# Shaping an antibody against acetoacetyl-CoA synthetase

The binder covers a surface of helices, loops and a short stretch of strand on acetoacetyl-CoA synthetase from Araneoidea. Hydrophobic side chains lie among charged ones here, and exposed backbone offers hydrogen bonds.

Target sequence: MNGWIFAVDQLPEVRDCLCVSQYNKDLDERAVLFVKIREGHSFSIQLLNKIRETIAKELTIEHIPDVILETKDIPYNMNGKKMEIIVKKIINKIPHTTEAVINLESLDYYYNVPELQLPF

Starting antibody Fv: VH: QVQLVQSGAEVKKPGASVKVSCKGSGYTFTYYLMHWVRQAPGQRLEWIGEIDPGSGETKYNQKFKGRVTLTVDISASTAYMELSSLRSEDTAVYYCARDKPLAVLFSGPDIWGQGTLVTVSS VL: DVVMTQSPLSLPVTPGEPASISCRSSQSLLEKYGKNELNWYLQKPGQSPQLLIYGASNRASGVPDRFSGSGSGTDFTLKISRVEAEDVGVYYCMQSLESPYTFGQGTKVEIK

The predicted pose of the binder on its target:
């Protein structure tokens, strides 16, 4: 369930967001929420706690993503749909194509993300 | 590639202040809290405080509140710890240490600087 | 403050044999999202501390799989399945749940 997106999109600090799963070698998964922050706001512990509290309040504590990361851009296709599957493939190091992505430069933010290299 | 490089050793007299710098490189400075931890000779590690470079928000160990100030210079990717009213028992190695990413639910130092020896003697 | 108590404080070991270090906290380290805020560090002679384990059981990047952590709440254990010469130093547990964050006394591991 992606209720994170509805709850998080209402925050004045958040311009856009995208949530995908990352898997370890044992196929355990963790939820990764990418947040595009509005100008005039910063990625900080205060903002992260606000996002987590909002998700816990609007949904449940169990819906809080394991990882919340800033992104500068989210990939879309020509129809304005978020390219969640491509982001998921990139962070999981799975082969993918880029033909449908209209803003190709956005994909660079998802390769080799240091925070996602932490084992789980 | 990720490095925390601290300023050099200092010798101070009681009552003086010391300011230790910690320059981070190889990572996005505002995505990680910065901790300061000290170790007096033969003693356990002692947490001094932390700073969020993105907001400037700090938390201090009450033992040091009133004597310690943590600051950052974001444009220089540098954190500072200033300890005032020095006493001989403040003689220690002072470490900066980067937290695990703000992105994750776990807290605590991950990458440590090389340490800065501060000696307080008359 | 949360008091962290390690045992043993000194641990002479023979290379190739297992080692185990206990850490007890004066209050539960289980935070509201179900994570234990317990970290293990190794400080090798003359070096800065290095992170081994976070969240009680998660190995940090680059840490050999002979290191493992377990426990929850107030009781935690670090195990080294087969000690190597490079593992000598002082091991610290640290709680990162409540300010001020606090460390155990340290356990000095050395080759006998």
């Amino acid at each position: 369930m992606n209720g994170w997106i509805f709850a998080v999109d209402q925050l004045p600090e958040v311009r856009d967001c995208l949530c995908v799963s990352q898997y370890n070698k044992d196929l355990d998964e963790r939820a990764v929420l990418f947040v595009k922050i509005r100008e005039g706001h910063s990625f900080s512990i205060q903002l992260l706690n606000k996002i987590r509290e909002t998700i816990a309040k609007e949904l449940t504590i169990e819906h809080i993503p394991d990882v919340i990361l800033e992104t500068k851009d989210i990939p879309y296709n020509m129809n304005g749909k978020k390219m969640e599957i491509i982001v998921k493939k990139i962070i999981n190091k799975i082969p993918h194509t880029t033909e449908a992505v209209i803003n190709l430069e956005s994909l660079d933010y998802y390769y080799n993300v240091p925070e996602l290299q932490l084992p789980f | 590639q990720v490095q925390l490089v601290q300023s050099g050793a200092e010798v101070k007299k009681p009552g003086a202040s010391v300011k230790v710098s910690c320059k981070g490189s190889g990572y996005t400075f505002t995505y990680y809290l910065m901790h300061w931890v000290r170790q007096a000779p033969g003693q356990r590690l002692e947490w001094i405080g932390e700073i969020d470079p993105g907001s400037g928000e700090t938390k201090y160990n009450q033992k040091f509140k009133g004597r310690v100030t943590l600051t950052v210079d974001i444009s220089a990717s540098t954190a500072y710890m200033e300890l005032s009213s020095l006493r001989s028992e403040d003689t220690a190695v002072y470490y900066c240490a980067r937290d695990k990413p703000l992105a994750v639910l776990f807290s605590g130092p991950d990458i440590w600087g090389q340490g800065t020896l501060v000696t307080v003697s008359s | 403050d949360v008091v962290m108590t390690q045992s043993p404080l000194s641990l002479p070991v023979t290379p190739g044999e297992p080692a185990s270090i206990s850490c007890r906290s004066s209050q539960s380290l289980l935070e509201k999202y179900g994570k234990n805020e317990l970290n293990w560090y190794l400080q090798k002679p003359g070096q800065s501390p290095q992170l081994l384990i976070y969240g009680a059981s998660n190995r940090a990047s680059g840490v050999p799989d002979r290191f493992s952590g377990s426990g929850s709440g107030t009781d935690f254990t670090l195990k080294i399945s087969r000690v190597e010469a490079e593992d000598v130093g002082v091991y610290y547990c640290m709680q990162s749940l409540e300010s001020p964050y606090t460390f155990g006394q340290g356990t000095k591991v050395e080759i006998k």

All structures and outcomes here come from computer prediction, not laboratory measurement. Binder residues are marked heavy or light and numbered sequentially along each chain. Each variant makes one substitution in the working design, the best so far.

## 1. Heavy E57N

What happens to binding if we go with heavy E57N? It is predicted to get much weaker. In CDR-H2, heavy Glu57 lies against target Gln46 and hydrogen-bonds to it. Asparagine may be too short to do the same, and the variant has no reliable pose. Glutamate stays.

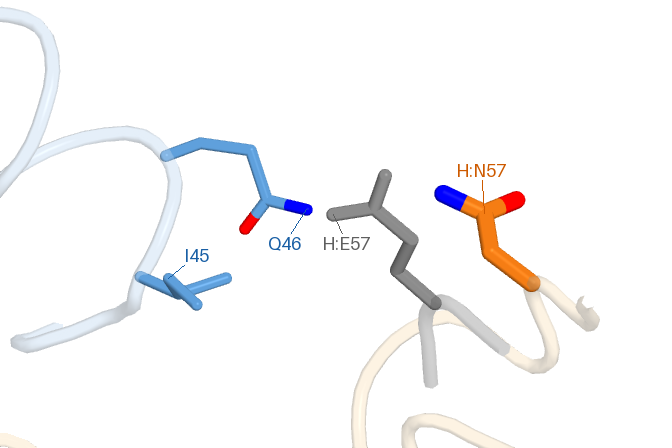
Heavy E57N, with the old side chain gray, the new one orange, and target Ile45 and Gln46 blue. These views use one predicted model apiece and draw its polar contacts as dashes; the text goes by what most predictions agree on, which may be fewer bonds.

## 2. Heavy S55N

Does heavy S55N weaken binding? Yes, predicted binding falls sharply. Heavy Ser55, in CDR-H2, only grazes target Ser44 and Gln46. The larger asparagine might crowd the loop, though the complex is too uncertain to confirm this. Serine is kept.

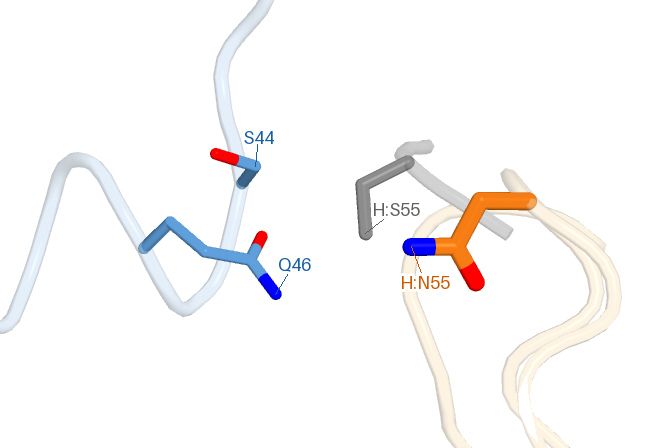
Heavy S55N beside target Ser44 and Gln46.

## 3. Heavy A103R

Does heavy A103R improve complementarity with the target? No, modelled binding worsens greatly. Heavy Ala103, in CDR-H3, makes a backbone-to-backbone hydrogen bond with target Ile68 and nestles against target Leu69 and Glu115. Arginine yields no dependable pose, perhaps because this close approach suits a small, nonpolar group. Alanine remains.

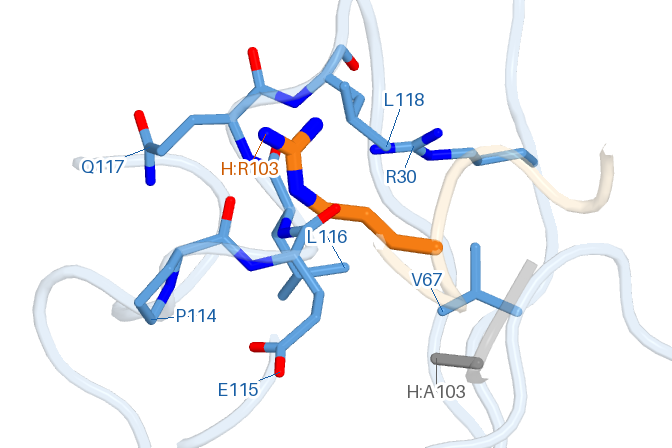
Heavy A103R overlaid on the earlier pose, near target Val67, Glu115 and Leu118.

## 4. Heavy Y31K

Does heavy Y31K leave binding intact? No, it severely impairs predicted binding. Heavy Tyr31, in CDR-H1, rests against target Phe43 and Glu70, hydrogen-bonding to the latter. Lysine could complement the acid, but the variant's placement is uncertain, suggesting that charge cannot replace the ring's packing. Tyrosine stays.

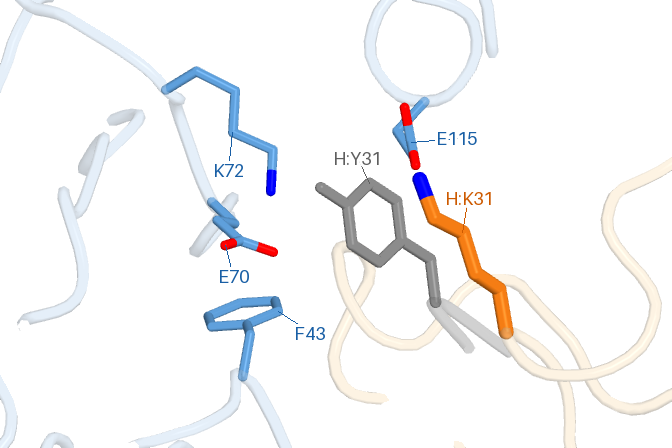
Heavy Y31K with target Phe43, Glu70, Lys72 and Glu115.

## 5. Heavy D110V

Does heavy D110V compromise recognition of the target? Yes, computed recognition suffers badly. Heavy Asp110, in CDR-H3, has no consistent target contact, yet valine leaves the antibody without a clear pose. Contacts do not explain this; the aspartate may support the loop's shape, and it is retained.

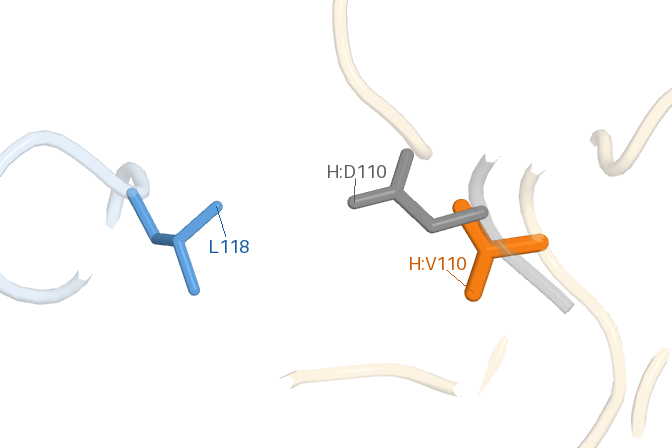
Heavy D110V with target Leu118.

## 6. Light K32E

What happens to binding with light K32E? It is expected to become far weaker. Light Lys32, in CDR-L1, just brushes target Ile61, which hardly explains so large a loss. Reversing the charge may disturb the loop's surroundings, but there is no trustworthy pose to inspect. Lysine stays.

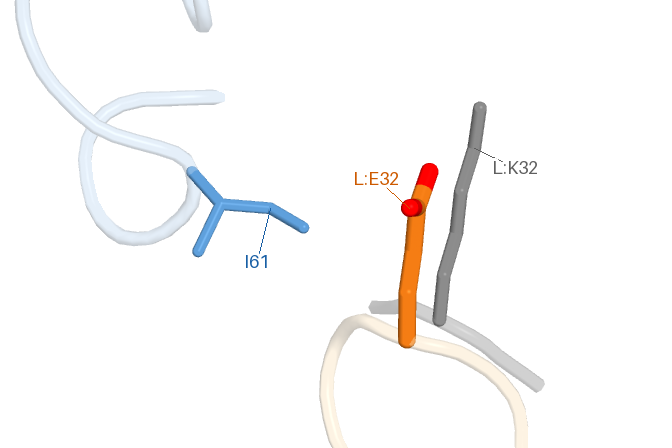
Light K32E overlaid on the earlier pose, near target Ile61.

## 7. Light Y33D

Does light Y33D weaken binding? Yes, by a wide margin in the prediction. Light Tyr33, in CDR-L1, covers target Ile61 and Ile64. A short, charged aspartate is probably a poor partner for these hydrophobic residues, and no convincing complex emerges. The working design keeps tyrosine.

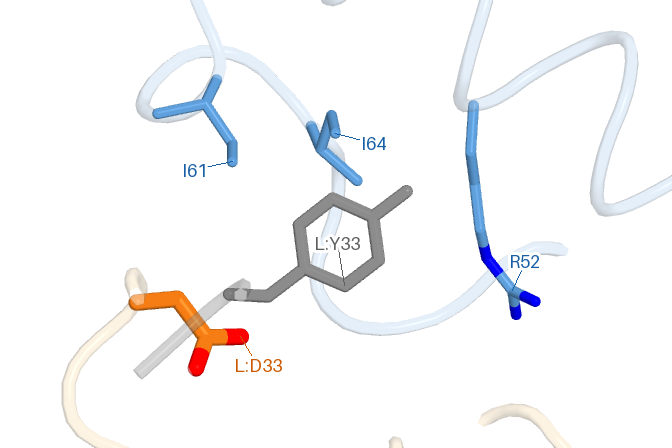
Light Y33D overlaid on the earlier pose, with target Arg52, Ile61 and Ile64.

## 8. Heavy D52F

Does heavy D52F improve the fit at the interface? No, predicted binding is much worse. Heavy Asp52, in CDR-H2, touches target Ser44 and accepts a hydrogen bond from the backbone of target Ile45. Phenylalanine's side chain cannot make that bond, which may be why the pose becomes uncertain. Aspartate remains.

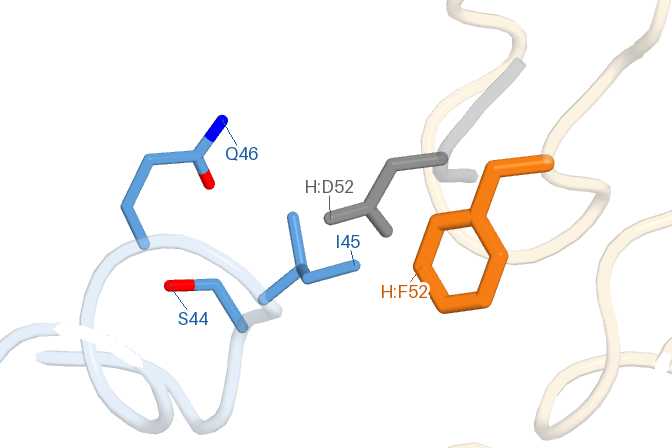
Heavy D52F beside target Ser44, Ile45 and Gln46.

## 9. Heavy V104I

Does heavy V104I leave binding intact? Yes, and it improves predicted binding. Heavy Val104, in CDR-H3, makes only glancing contact with target Arg52, Asp66, Val67 and Leu118. Isoleucine keeps the branched shape but adds a carbon, and it settles against target Leu118. That hydrophobic contact plausibly explains the gain, and the substitution joins the working design.

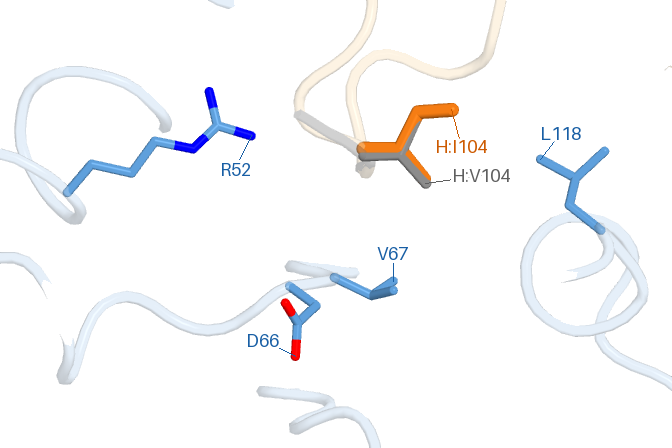
Heavy V104I among target Arg52, Asp66, Val67 and Leu118.

## 10. Heavy L102G

Does heavy L102G compromise recognition? No, modelled recognition improves greatly. Heavy Leu102, in CDR-H3, presses against target Phe43, Ser44 and Ile45, while its backbone hydrogen-bonds to target Arg52. Glycine gives up the packing but keeps the bond.

Meanwhile, heavy Leu33 and Asp52 gain contact with target Ile45, and heavy Asp52 adds a hydrogen bond to the backbone of target Gln46. Removing the bulky side chain seems to let the neighboring loops sit closer. Glycine is carried forward.

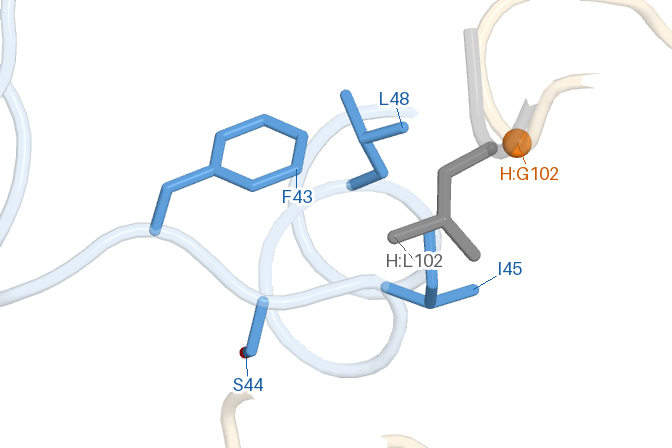
Heavy L102G with target Phe43, Ser44, Ile45 and Leu48.

## 11. Heavy D52A

What happens to binding if we choose heavy D52A? Computed binding drops steeply. Heavy Asp52 now lies against target Ser44 and Ile45 and hydrogen-bonds to the backbone of target Ile45 and Gln46. Alanine gives no reliable pose, probably because its methyl group cannot accept those bonds. Aspartate stays.

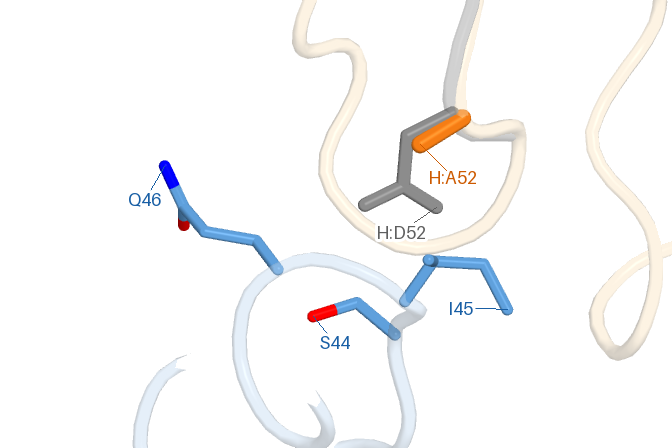
Heavy D52A overlaid on the earlier pose, beside target Ser44, Ile45 and Gln46.

## 12. Light Y54N

Does light Y54N weaken binding? Yes, the predicted loss is large. Light Tyr54, a framework residue, hydrogen-bonds to the backbone of target Pro119 in the starting design but now only skims that residue. Asparagine makes no lasting target contact, and heavy Glu57 loses its packing against target Gln46. The ring may help position the binding loops, and it is kept.

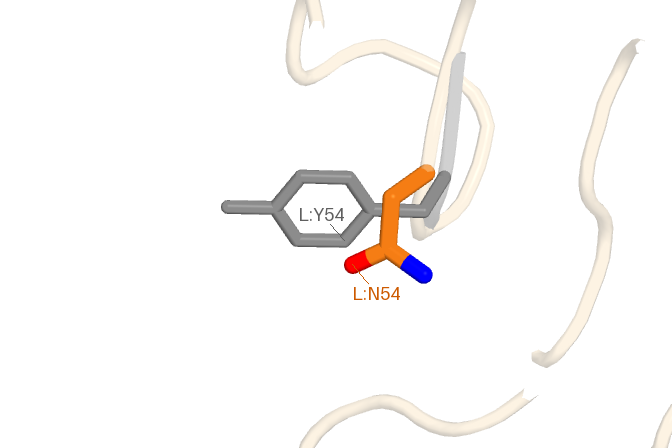
Light Y54N, with the old binder overlaid on the new pose and no target residue close enough to draw.

## 13. Heavy A103S

Does heavy A103S improve complementarity? No, modelled binding is far worse. Like heavy Ala103, serine makes backbone hydrogen bonds to target Arg52 and Ile68 and touches target Leu69, but it loses the packing against target Glu115. That is a modest change for so large an effect, so burying a polar hydroxyl may add a cost. Alanine is retained.

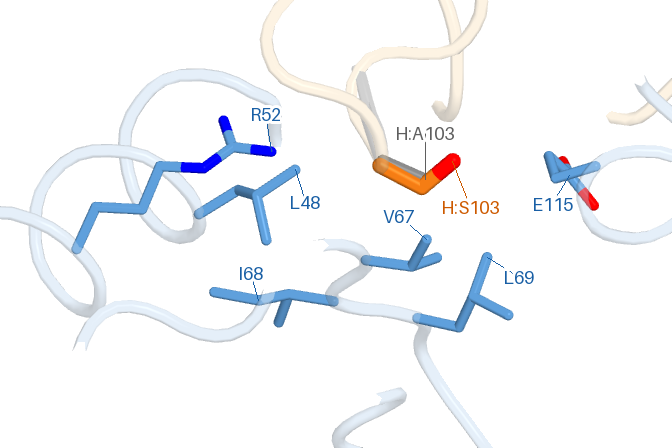
Heavy A103S among target Arg52, Ile68, Leu69 and Glu115.

## 14. Heavy D52Y

Does heavy D52Y leave binding intact? No, it is predicted to impair binding severely. Tyrosine replaces the compact carboxylate that bonds to the backbone of target Ile45 and Gln46, and the antibody cannot be placed with confidence. As with phenylalanine and alanine, lost hydrogen bonding is the likely cause. Aspartate stays.

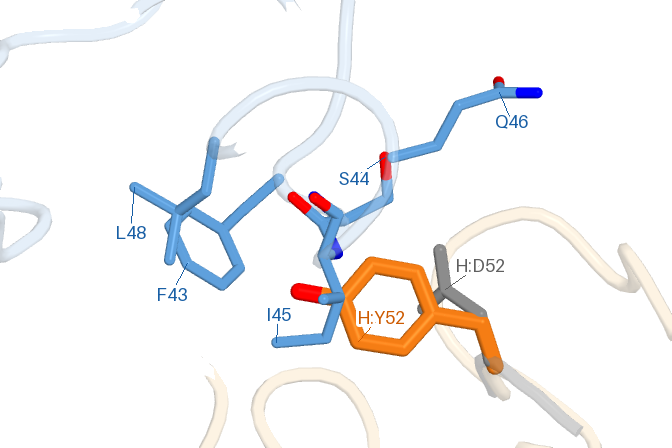
Heavy D52Y overlaid on the earlier pose, near target Ser44, Ile45 and Gln46.

## 15. Heavy Y32H

Does heavy Y32H compromise recognition of the target? No, predicted recognition improves. Heavy Tyr32, in CDR-H1, hydrogen-bonds to target Glu115. Histidine drops that bond and only brushes target Ile45, but heavy Ile104 regains its packing against target Leu118, which has lapsed in the working design. The smaller ring may give CDR-H3 room to settle. Histidine is adopted.

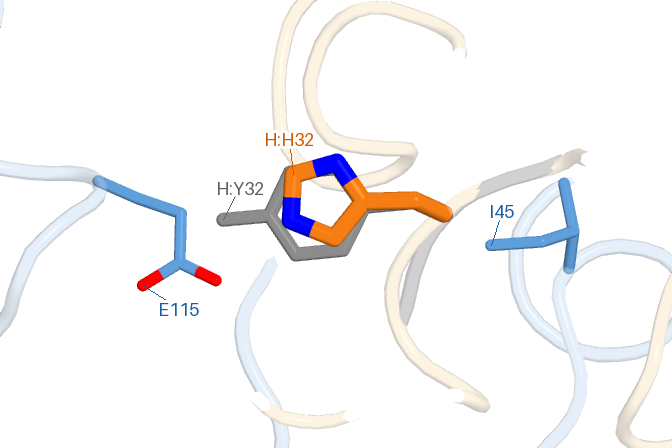
Heavy Y32H with target Ile45 and Glu115.

## The resulting design

The best design combines heavy V104I, L102G and Y32H. It is predicted to bind far better than the start, with a confidently modelled interface.

Final sequence: VH: QVQLVQSGAEVKKPGASVKVSCKGSGYTFTYHLMHWVRQAPGQRLEWIGEIDPGSGETKYNQKFKGRVTLTVDISASTAYMELSSLRSEDTAVYYCARDKPGAILFSGPDIWGQGTLVTVSS VL: DVVMTQSPLSLPVTPGEPASISCRSSQSLLEKYGKNELNWYLQKPGQSPQLLIYGASNRASGVPDRFSGSGSGTDFTLKISRVEAEDVGVYYCMQSLESPYTFGQGTKVEIK

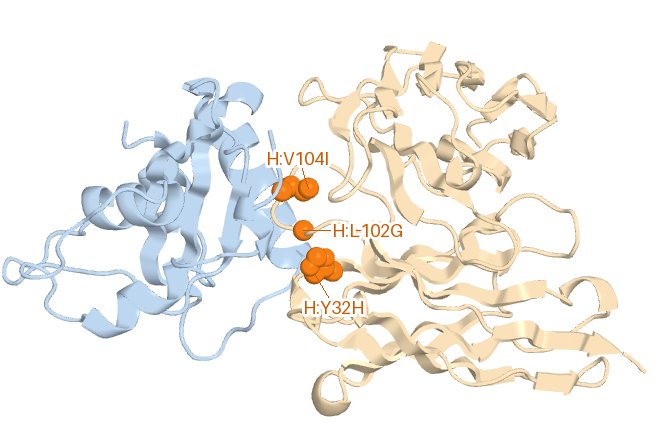
The final complex, with the target pale blue, the binder pale orange and the substituted side chains as orange spheres.

## What this target wants

The predictions favor a CDR-H3 whose backbone hydrogen-bonds to target Arg52 and Ile68, with little bulk at heavy Gly102 and a small, nonpolar side chain at heavy Ala103. Nearby, nonpolar heavy Pro101 and Ile104 meet target Leu118, and heavy Leu105 rests on target Arg52.

In CDR-H2, they favor a compact hydrogen-bond acceptor, heavy Asp52, facing the backbone of target Ile45 and Gln46, with small heavy Ser55 and longer heavy Glu57 beside that glutamine. Aromatic rings suit the hydrophobic patches: heavy Tyr31 on target Phe43, and light Tyr33 on target Ile61 and Ile64. Histidine is preferred to tyrosine at heavy position 32.

The predictions disfavor crowding heavy positions 102 and 103, replacing heavy Asp52, or trading those two aromatic rings for charges. They also favor keeping heavy Asp110, light Lys32 and light Tyr54, since sparse target contact does not make a position safe to change.